The target, a bacterial antibiotic biosynthesis monooxygenase: MAKRVTAVARVRARAGAEERVKRACLALVAPSRGEAGCLNYDLHQSADDPALFLFYENWESREDLERHLESKHSVQFDESTAGLLAEPEEVTFWEKLG

The starting design, a 63-residue minibinder with three helices: MSAEERREAQARRLRQDLQERAERKGVDGRAYLEEFDRAVEEALLQGQRPILRAYIRIKRRLQ

A model of the two together, with the target as the first chain:
């Protein structure tokens, strides 16, 4: 039986690249929301650090999330942000407990 | 723990999972682990998405 998974991705733009990274992050939202198994795909900007962005995602199954990671728009995101990040993107996985 | 340390810890866990899958399948895992290690090396400044994609690709071949 498929088990839902939560993913949190943190993206920090290099100084001067904030708007370009924001645009690249926004470009992921609509295509990702259209994928089978996407329950939500929400982009946030830190209230304390305008260079820091966070995706909060829930997927119907691990397989759906894995397909998303291999998607054209996911690969395009990596390409469009190459050289623009202050640190490597971090992606973590969570199980909802409440 | 730093972001780099968390990324390295994740890569180690994924690598261990691939090794275990190869063992369960009864195949020599060395080539698969070398492929994964190269992907980790190449992803140095890009982050975890390419590492996760390499893991997914290799895991499917070990199913």
């Amino acid at each position: 039986m498929a088990k839902r998974v939560t993913a949190v991705a943190r993206v920090r733009a290099r100084a001067g690249a904030e708007e370009r990274v924001k645009r690249a992050c926004l470009a992921l939202v609509a295509p990702s929301r259209g994928e089978a198994g996407c329950l939500n795909y929400d982009l946030h900007q830190s209230a304390d650090d305008p260079a820091l962005f966070l995706f909060y995602e829930n997927w119907e199954s691990r397989e759906d999330l894995e397909r998303h990671l291999e998607s054209k728009h996911s690969v395009q995101f990596d390409e469009s942000t190459a050289g623009l990040l202050a640190e490597p993107e971090e992606v973590t996985f969570w199980e909802k407990l409440g | 723990m730093s972001a780099e340390e968390r990324r390295e810890a994740q890569a180690r866990r994924l690598r261990q999972d691939l090794q275990e899958r190869a063992e369960r399948k009864g195949v020599d895992g060395r080539a698969y682990l070398e492929e994964f290690d190269r992907a980790v090396e190449e992803a140095l400044l890009q982050g975890q998405r390419p590492i996760l994609r390499a893991y997914i690709r290799i895991k499917r071949r070990l199913q």

The site combined a helical stretch of the target with a loop and the strand following it. It offered acidic side chains (Glu66, Glu70, Asp78, Glu89, Glu90), hydrophobic ones (Leu69, Phe77, Val91, Phe93) and accessible backbone at Glu89 and Val91. The binder met it mainly through helix 3, with help from helix 1. All structures here were modeled, and every effect on binding is a prediction rather than a measurement.

## Variant 1: position 49

Binder Arg49 was mutated to His. The arginine had packed against target Phe77 and Asp78, hydrogen-bonded to Ser74 and formed a salt bridge with Glu89. The variant was predicted to be far less able to bind than the starting design, and no reliable complex emerged. Histidine, shorter and mostly neutral, probably lacked the necessary reach and charge.

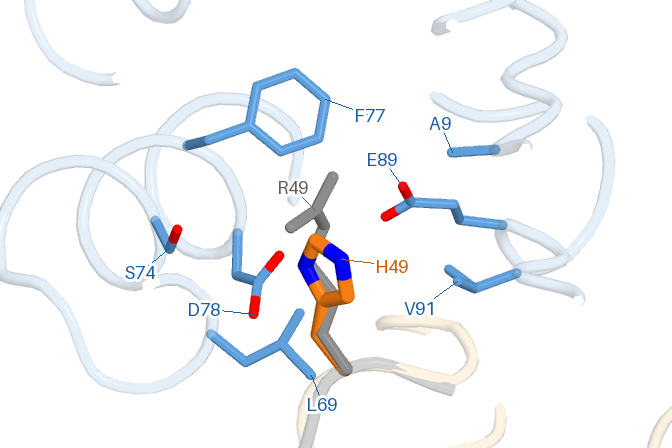
Arg49 to His near target Ser74, Phe77, Asp78 and Glu89, with the old side chain gray, the new one orange and target residues blue. Only one of the repeated predictions is pictured each time, with dashes for its possible hydrogen bonds; the discussion ignores those that don't recur across predictions.

## Variant 2: positions 50, 53 and 56

Helix 3 took Pro50 to Asn, Arg53 to Ile and Ile56 to Glu. Pro50 had grazed target Asp78, Arg53 had bonded to Leu69, Ser74 and Asp78, and Ile56 had rested on Glu66 and Leu69. The modeled interface was much less stable, with no clear binding geometry. Removing a positive charge and adding a negative one plausibly suited this acidic surface poorly.

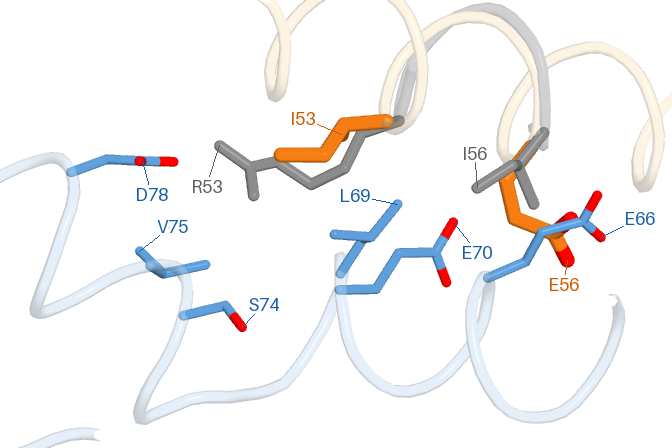
Arg53 to Ile and Ile56 to Glu, with target Glu66, Leu69 and Asp78.

## Variant 3: positions 23, 45 and 50

This variant combined Glu23 to Arg, Leu45 to Pro and Pro50 to Ala. Glu23 had made no lasting contact, while Leu45 and Pro50 had brushed target Pro88 and Asp78, respectively. Predicted binding was about equal. Binder Arg49 lost its packing against target Phe77, but the mutated positions seemed too peripheral to matter much.

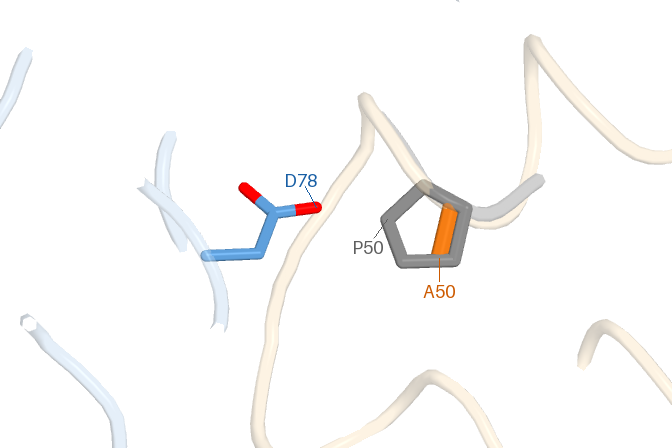
Pro50 to Ala beside target Asp78.

## Variant 4: position 46

Gln46 to Arg changed a helix 2 residue that had lightly touched target Glu89. The binder was expected to hold about as tightly. The arginine only skimmed target Pro88 and Glu89, forming no salt bridge.

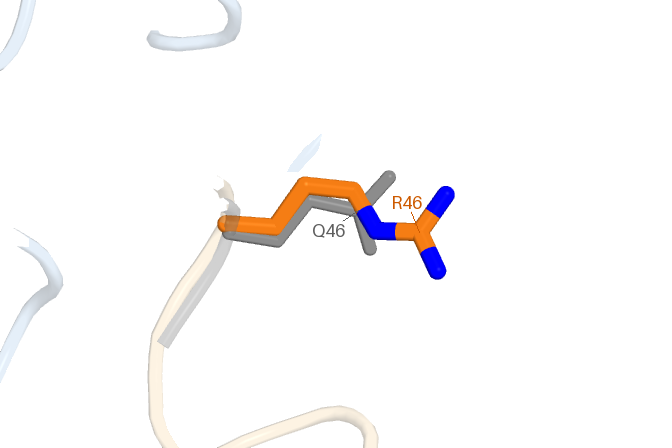
Gln46 to Arg, with no target residue close enough to draw.

## Variant 5: positions 46, 49 and 53

Gln46 to Tyr, at the interface's edge, accompanied Arg49 to Lys and Arg53 to Ile, which replaced the salt-bridge partners of target Glu89 and Asp78. The binder was computed to bind less strongly and could not be placed with confidence. Lysine kept a charge, but perhaps could not reproduce arginine's broader hydrogen bonding; the mutations were not separated.

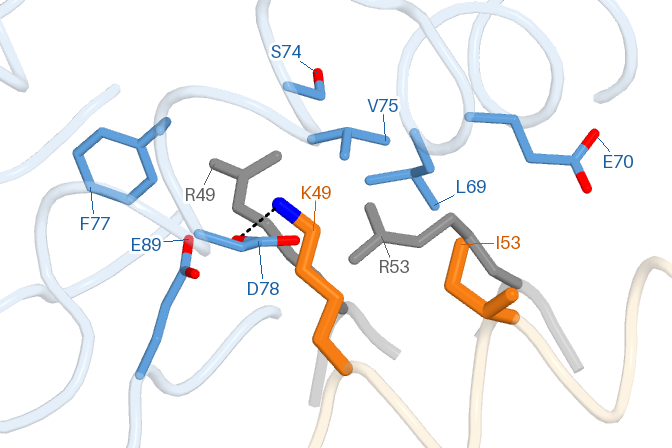
Arg49 to Lys and Arg53 to Ile, with target Ser74, Asp78 and Glu89.

## Variant 6: position 48

Gln48 to Met altered the start of helix 3. The glutamine had packed against target Glu90 and Val91 and hydrogen-bonded to the backbones of Glu89 and Val91. The predicted result was a large improvement in binding, and this variant became the running best.

Met48 kept the backbone bond to target Glu89 and the packing on Val91, while binder Gln46 gained hydrogen bonds to target Thr81 and the Glu89 backbone. A flexible, nonpolar side chain probably suited Val91 better and let the neighboring segment settle.

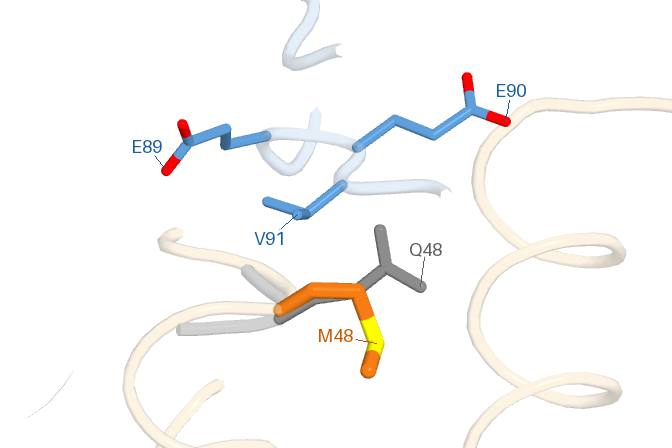
Gln48 to Met, with target Glu89, Glu90 and Val91.

## Variant 7: positions 6, 46 and 48

Next came Arg6 to Met, Gln46 to Pro and Met48 to Arg. Arg6 had paired with target Glu90, and the other two had held the Glu89 backbone. The variant was predicted to be far less able to bind, with no dependable arrangement. Proline lacks an amide hydrogen and may have disturbed backbone pairing, though the lost salt bridge or methionine could also have been responsible.

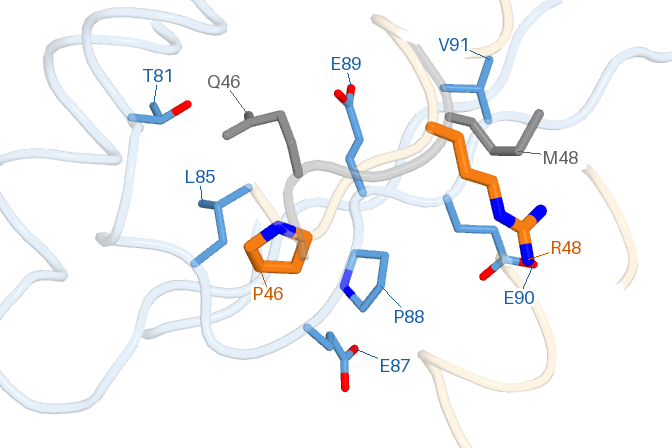
Gln46 to Pro and Met48 to Arg, with target Thr81, Glu89 and Val91.

## Variant 8: positions 45, 50 and 56

Leu45 to Pro and Pro50 to Ala returned, now with Ile56 to Val. Leu45 had packed against target Pro88, Pro50 had grazed Asp78, and Ile56 had lain on Glu66 and Leu69. The modeled interface was more stable, and all three mutations were carried forward.

Val56 lay against target Glu66 and Glu70, and binder Arg60 gained a salt bridge to target Glu63, although some contacts elsewhere disappeared. The smaller valine may have let helix 3 reseat, but it was never tested alone.

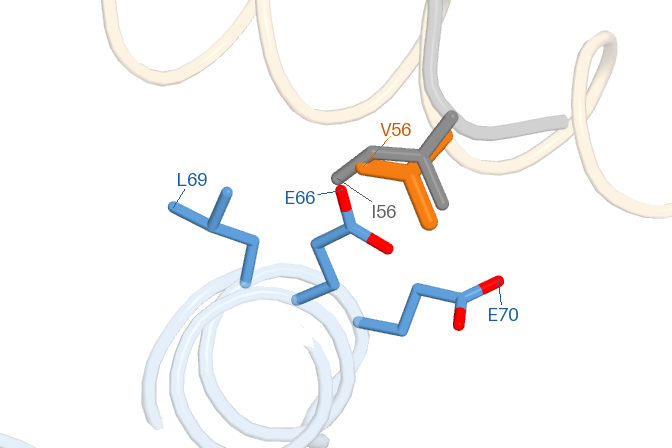
Ile56 to Val, with target Glu66, Leu69 and Glu70.

## Variant 9: positions 10, 45 and 48

The mutations were Gln10 to Tyr, Pro45 to Val and Met48 to Val. Gln10, in helix 1, had hydrogen-bonded to the target's Val91 backbone, Met48 had packed against Val91, and Pro45 had skimmed Pro88. Predicted binding was far worse. Tyr10 traded the hydrogen bond for packing on target Phe93, and binder Gln46 lost target Thr81. Val48 kept methionine's contacts, though its branching may have shifted its neighbors.

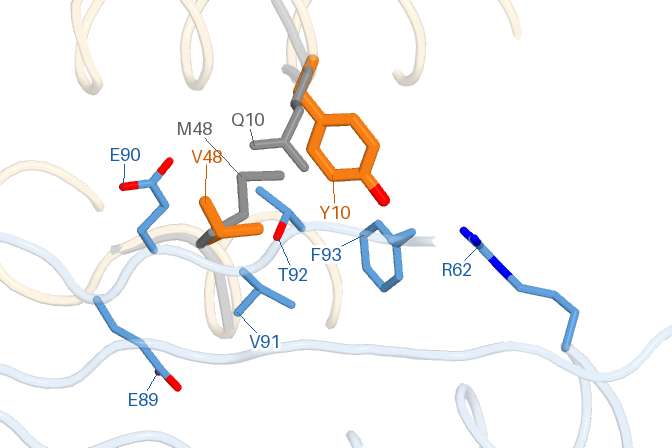
Met48 to Val and Gln10 to Tyr, with target Glu89, Val91 and Phe93.

## Variant 10: positions 47, 57 and 60

Gly47 to His, in a loop, joined Arg57 to Lys and Arg60 to Tyr in helix 3. The first two had touched the target only lightly, whereas Arg60 had bridged to its Glu63 and Glu70. The binder was expected to hold far less tightly, and its placement was uncertain. Lost charge pairing or lost glycine flexibility could explain this.

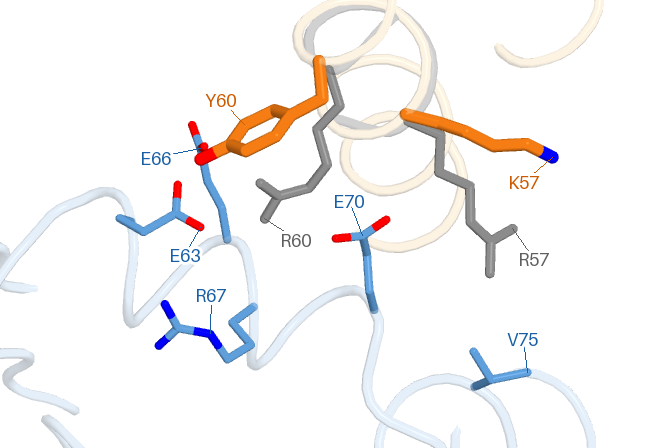
Arg60 to Tyr and Arg57 to Lys laid onto the earlier design's pose, near target Glu63 and Glu70.

## Variant 11: positions 10, 46 and 57

Gln10 to Leu and Gln46 to Met replaced hydrogen-bond partners of target Val91 and Thr81, while Arg57 to Ala shortened a marginal contact near Glu70. The binder was computed to bind much less strongly. Both hydrogen bonds vanished, as did binder Arg60's bridge to target Glu63. Leu10 found no steady partner, suggesting that a nonpolar group could not replace glutamine's amide there.

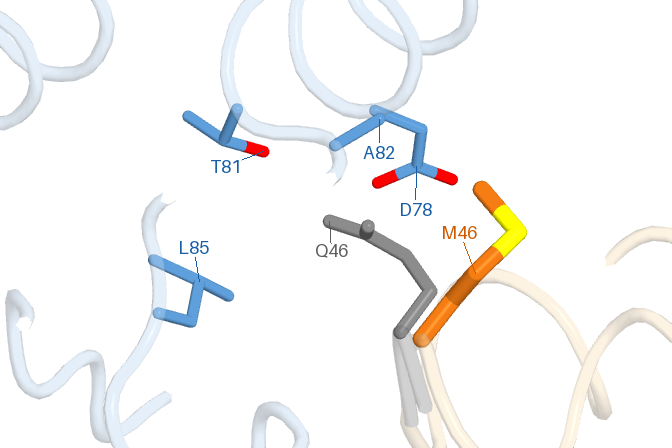
Gln46 to Met, with target Asp78 and Thr81.

## Variant 12: positions 10, 48 and 50

This variant carried Gln10 to His, Met48 to Pro and Ala50 to Glu. Gln10 and Met48 had bonded to the target backbone, and Ala50 had brushed Asp78. The predicted result was a large loss of binding. His10 and Pro48 still packed against the target, but both hydrogen bonds were gone, a likely cause. Glu50 made no lasting contact, possibly repelled by target Asp78.

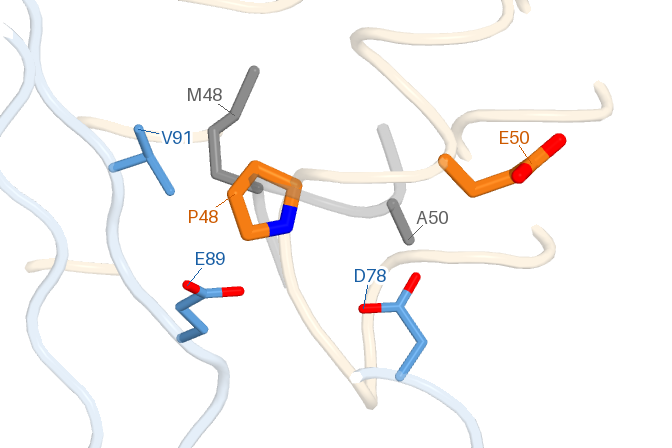
Met48 to Pro and Ala50 to Glu, with target Asp78, Glu89 and Val91.

## Variant 13: position 42

Glu42 to Arg reversed a helix 2 charge that had no steady target contact. The variant was predicted to be about as able to bind, and was not kept. Arg42 also found no partner, so extra positive charge apparently did little by itself.

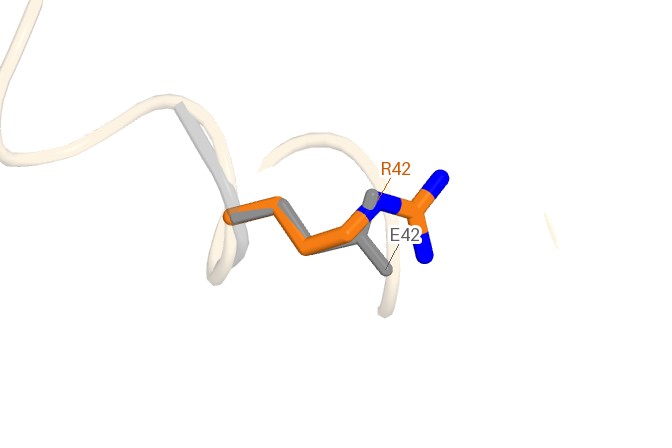
Glu42 to Arg, with no target residue near enough to show.

## Variant 14: positions 21, 44 and 46

Arg21 to Leu, off the interface, came with Leu44 to Phe and Gln46 to Ile. Leu44 had grazed target Pro88, and Gln46 had engaged Asp78, Thr81 and Glu89. The modeled interface was about as stable, leaving the running best unchanged. Ile46 kept only the backbone bond to target Glu89, suggesting that the side-chain contacts were dispensable.

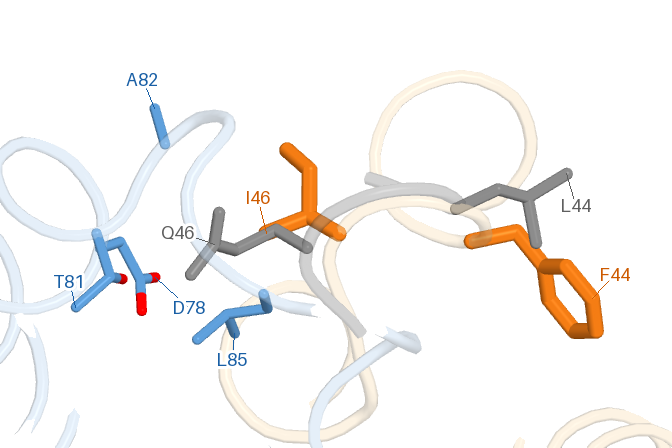
Gln46 to Ile and Leu44 to Phe, with target Asp78, Thr81 and Leu85.

## Variant 15: positions 46, 52 and 53

Gln46 to Glu, Leu52 to Arg and Arg53 to Val came together. Leu52 had packed against target Val91 and Phe93, and the other two had contacted Asp78, among others. Predicted binding was far worse, with no convincing complex. The mutations probably put charge against a hydrophobic patch while leaving target Asp78 facing an acid and deprived of its arginine.

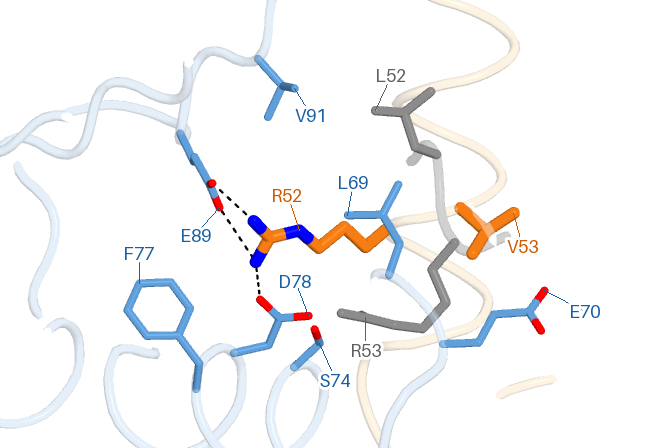
Arg53 to Val and Leu52 to Arg, with target Leu69, Asp78 and Val91.

## Variant 16: positions 47, 53 and 56

The mutations were Gly47 to Met, Arg53 to Trp and Val56 to Tyr. Gly47 had skimmed the target loop, Arg53 had bonded to target Leu69, Ser74 and Asp78, and Val56 had met Glu66 and Glu70. Far looser binding was expected, and no trustworthy geometry emerged. The bulkier residues likely crowded the site and removed arginine's polar network.

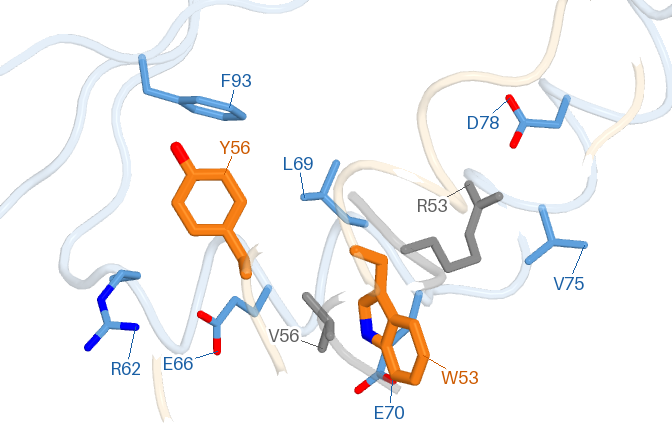
Arg53 to Trp and Val56 to Tyr, with target Glu66, Glu70 and Asp78.

## Variant 17: positions 7, 42 and 44

Arg7 to Val, in helix 1, joined Glu42 to Arg and Leu44 to Ala. Arg7 had packed against target Pro88, Leu44 had only brushed it, and Glu42 had no partner. The binder was computed to bind more strongly and became the running best.

Val7 touched the target only lightly, but binder Ala3 now packed against target Glu87 and Glu90, and binder Glu4 against Pro88. Binder Arg60 lost its bridge to target Glu63. Since Glu42 to Arg alone had been neutral, the smaller side chains plausibly let helix 1 approach the loop.

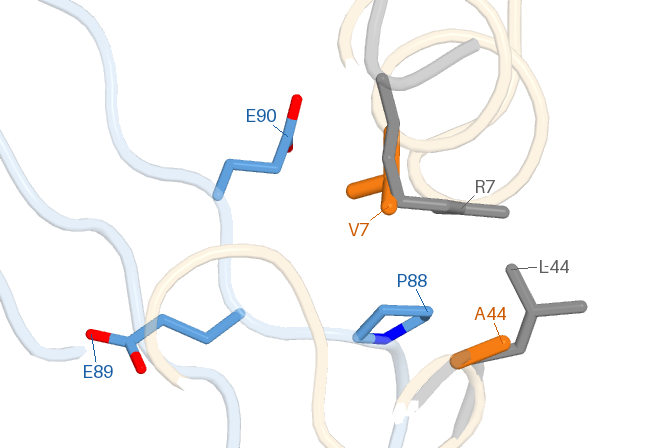
Arg7 to Val and Leu44 to Ala, with target Pro88, Glu89 and Glu90.

## Variant 18: positions 7, 49 and 55

Val7 to Ile accompanied Arg49 to Leu and Tyr55 to Leu. Only Arg49 had made substantial contacts, with target Phe77, Asp78 and Glu89. The predicted result was a large loss of binding, without a well-defined complex. Losing the Glu89 salt bridge was the likeliest cause, consistent with variant 1.

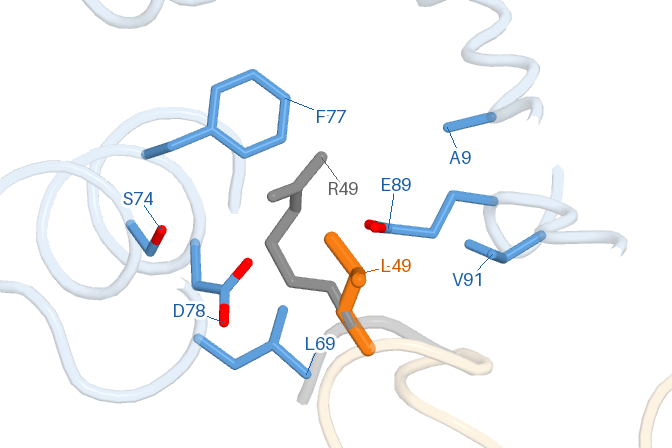
Arg49 to Leu, with target Phe77, Asp78 and Glu89.

## What the predictions favored

The overall best was variant 17, predicted to bind far better than the starting design: MSAEERVEAQARRLRQDLQERAERKGVDGRAYLEEFDRAVERAAPQGMRAILRAYVRIKRRLQ

It carried Arg7 to Val, Glu42 to Arg, Leu44 to Ala, Leu45 to Pro, Gln48 to Met, Pro50 to Ala and Ile56 to Val.

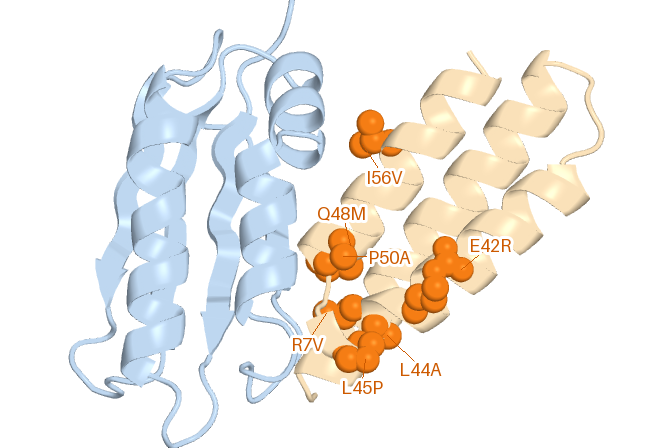
The final complex, with the target pale blue, the binder pale orange and side chains that differ from the start as orange spheres.

The predictions favored arginines at binder positions 49 and 53, reaching target Glu89 and Asp78, with binder Arg6, Arg57, Lys59 and Arg60 meeting the surrounding glutamates. They favored nonpolar Met48 and Leu52 over the target's Val91 and Phe93 patch, and hydrogen bonds to the target backbone from Gln10 and the main chain of positions 46 and 48. Smaller residues at 7, 44 and 56 accompanied gains, though only in combinations.

Positive charge without a partner brought no predicted benefit. The changes to avoid, judged mostly from combined mutations, were replacing binder Arg49, Arg53 or Gln10, putting proline at 46 or 48, placing charge on the hydrophobic patch, and adding acidic or bulky residues where helix 3 faced the target's acids.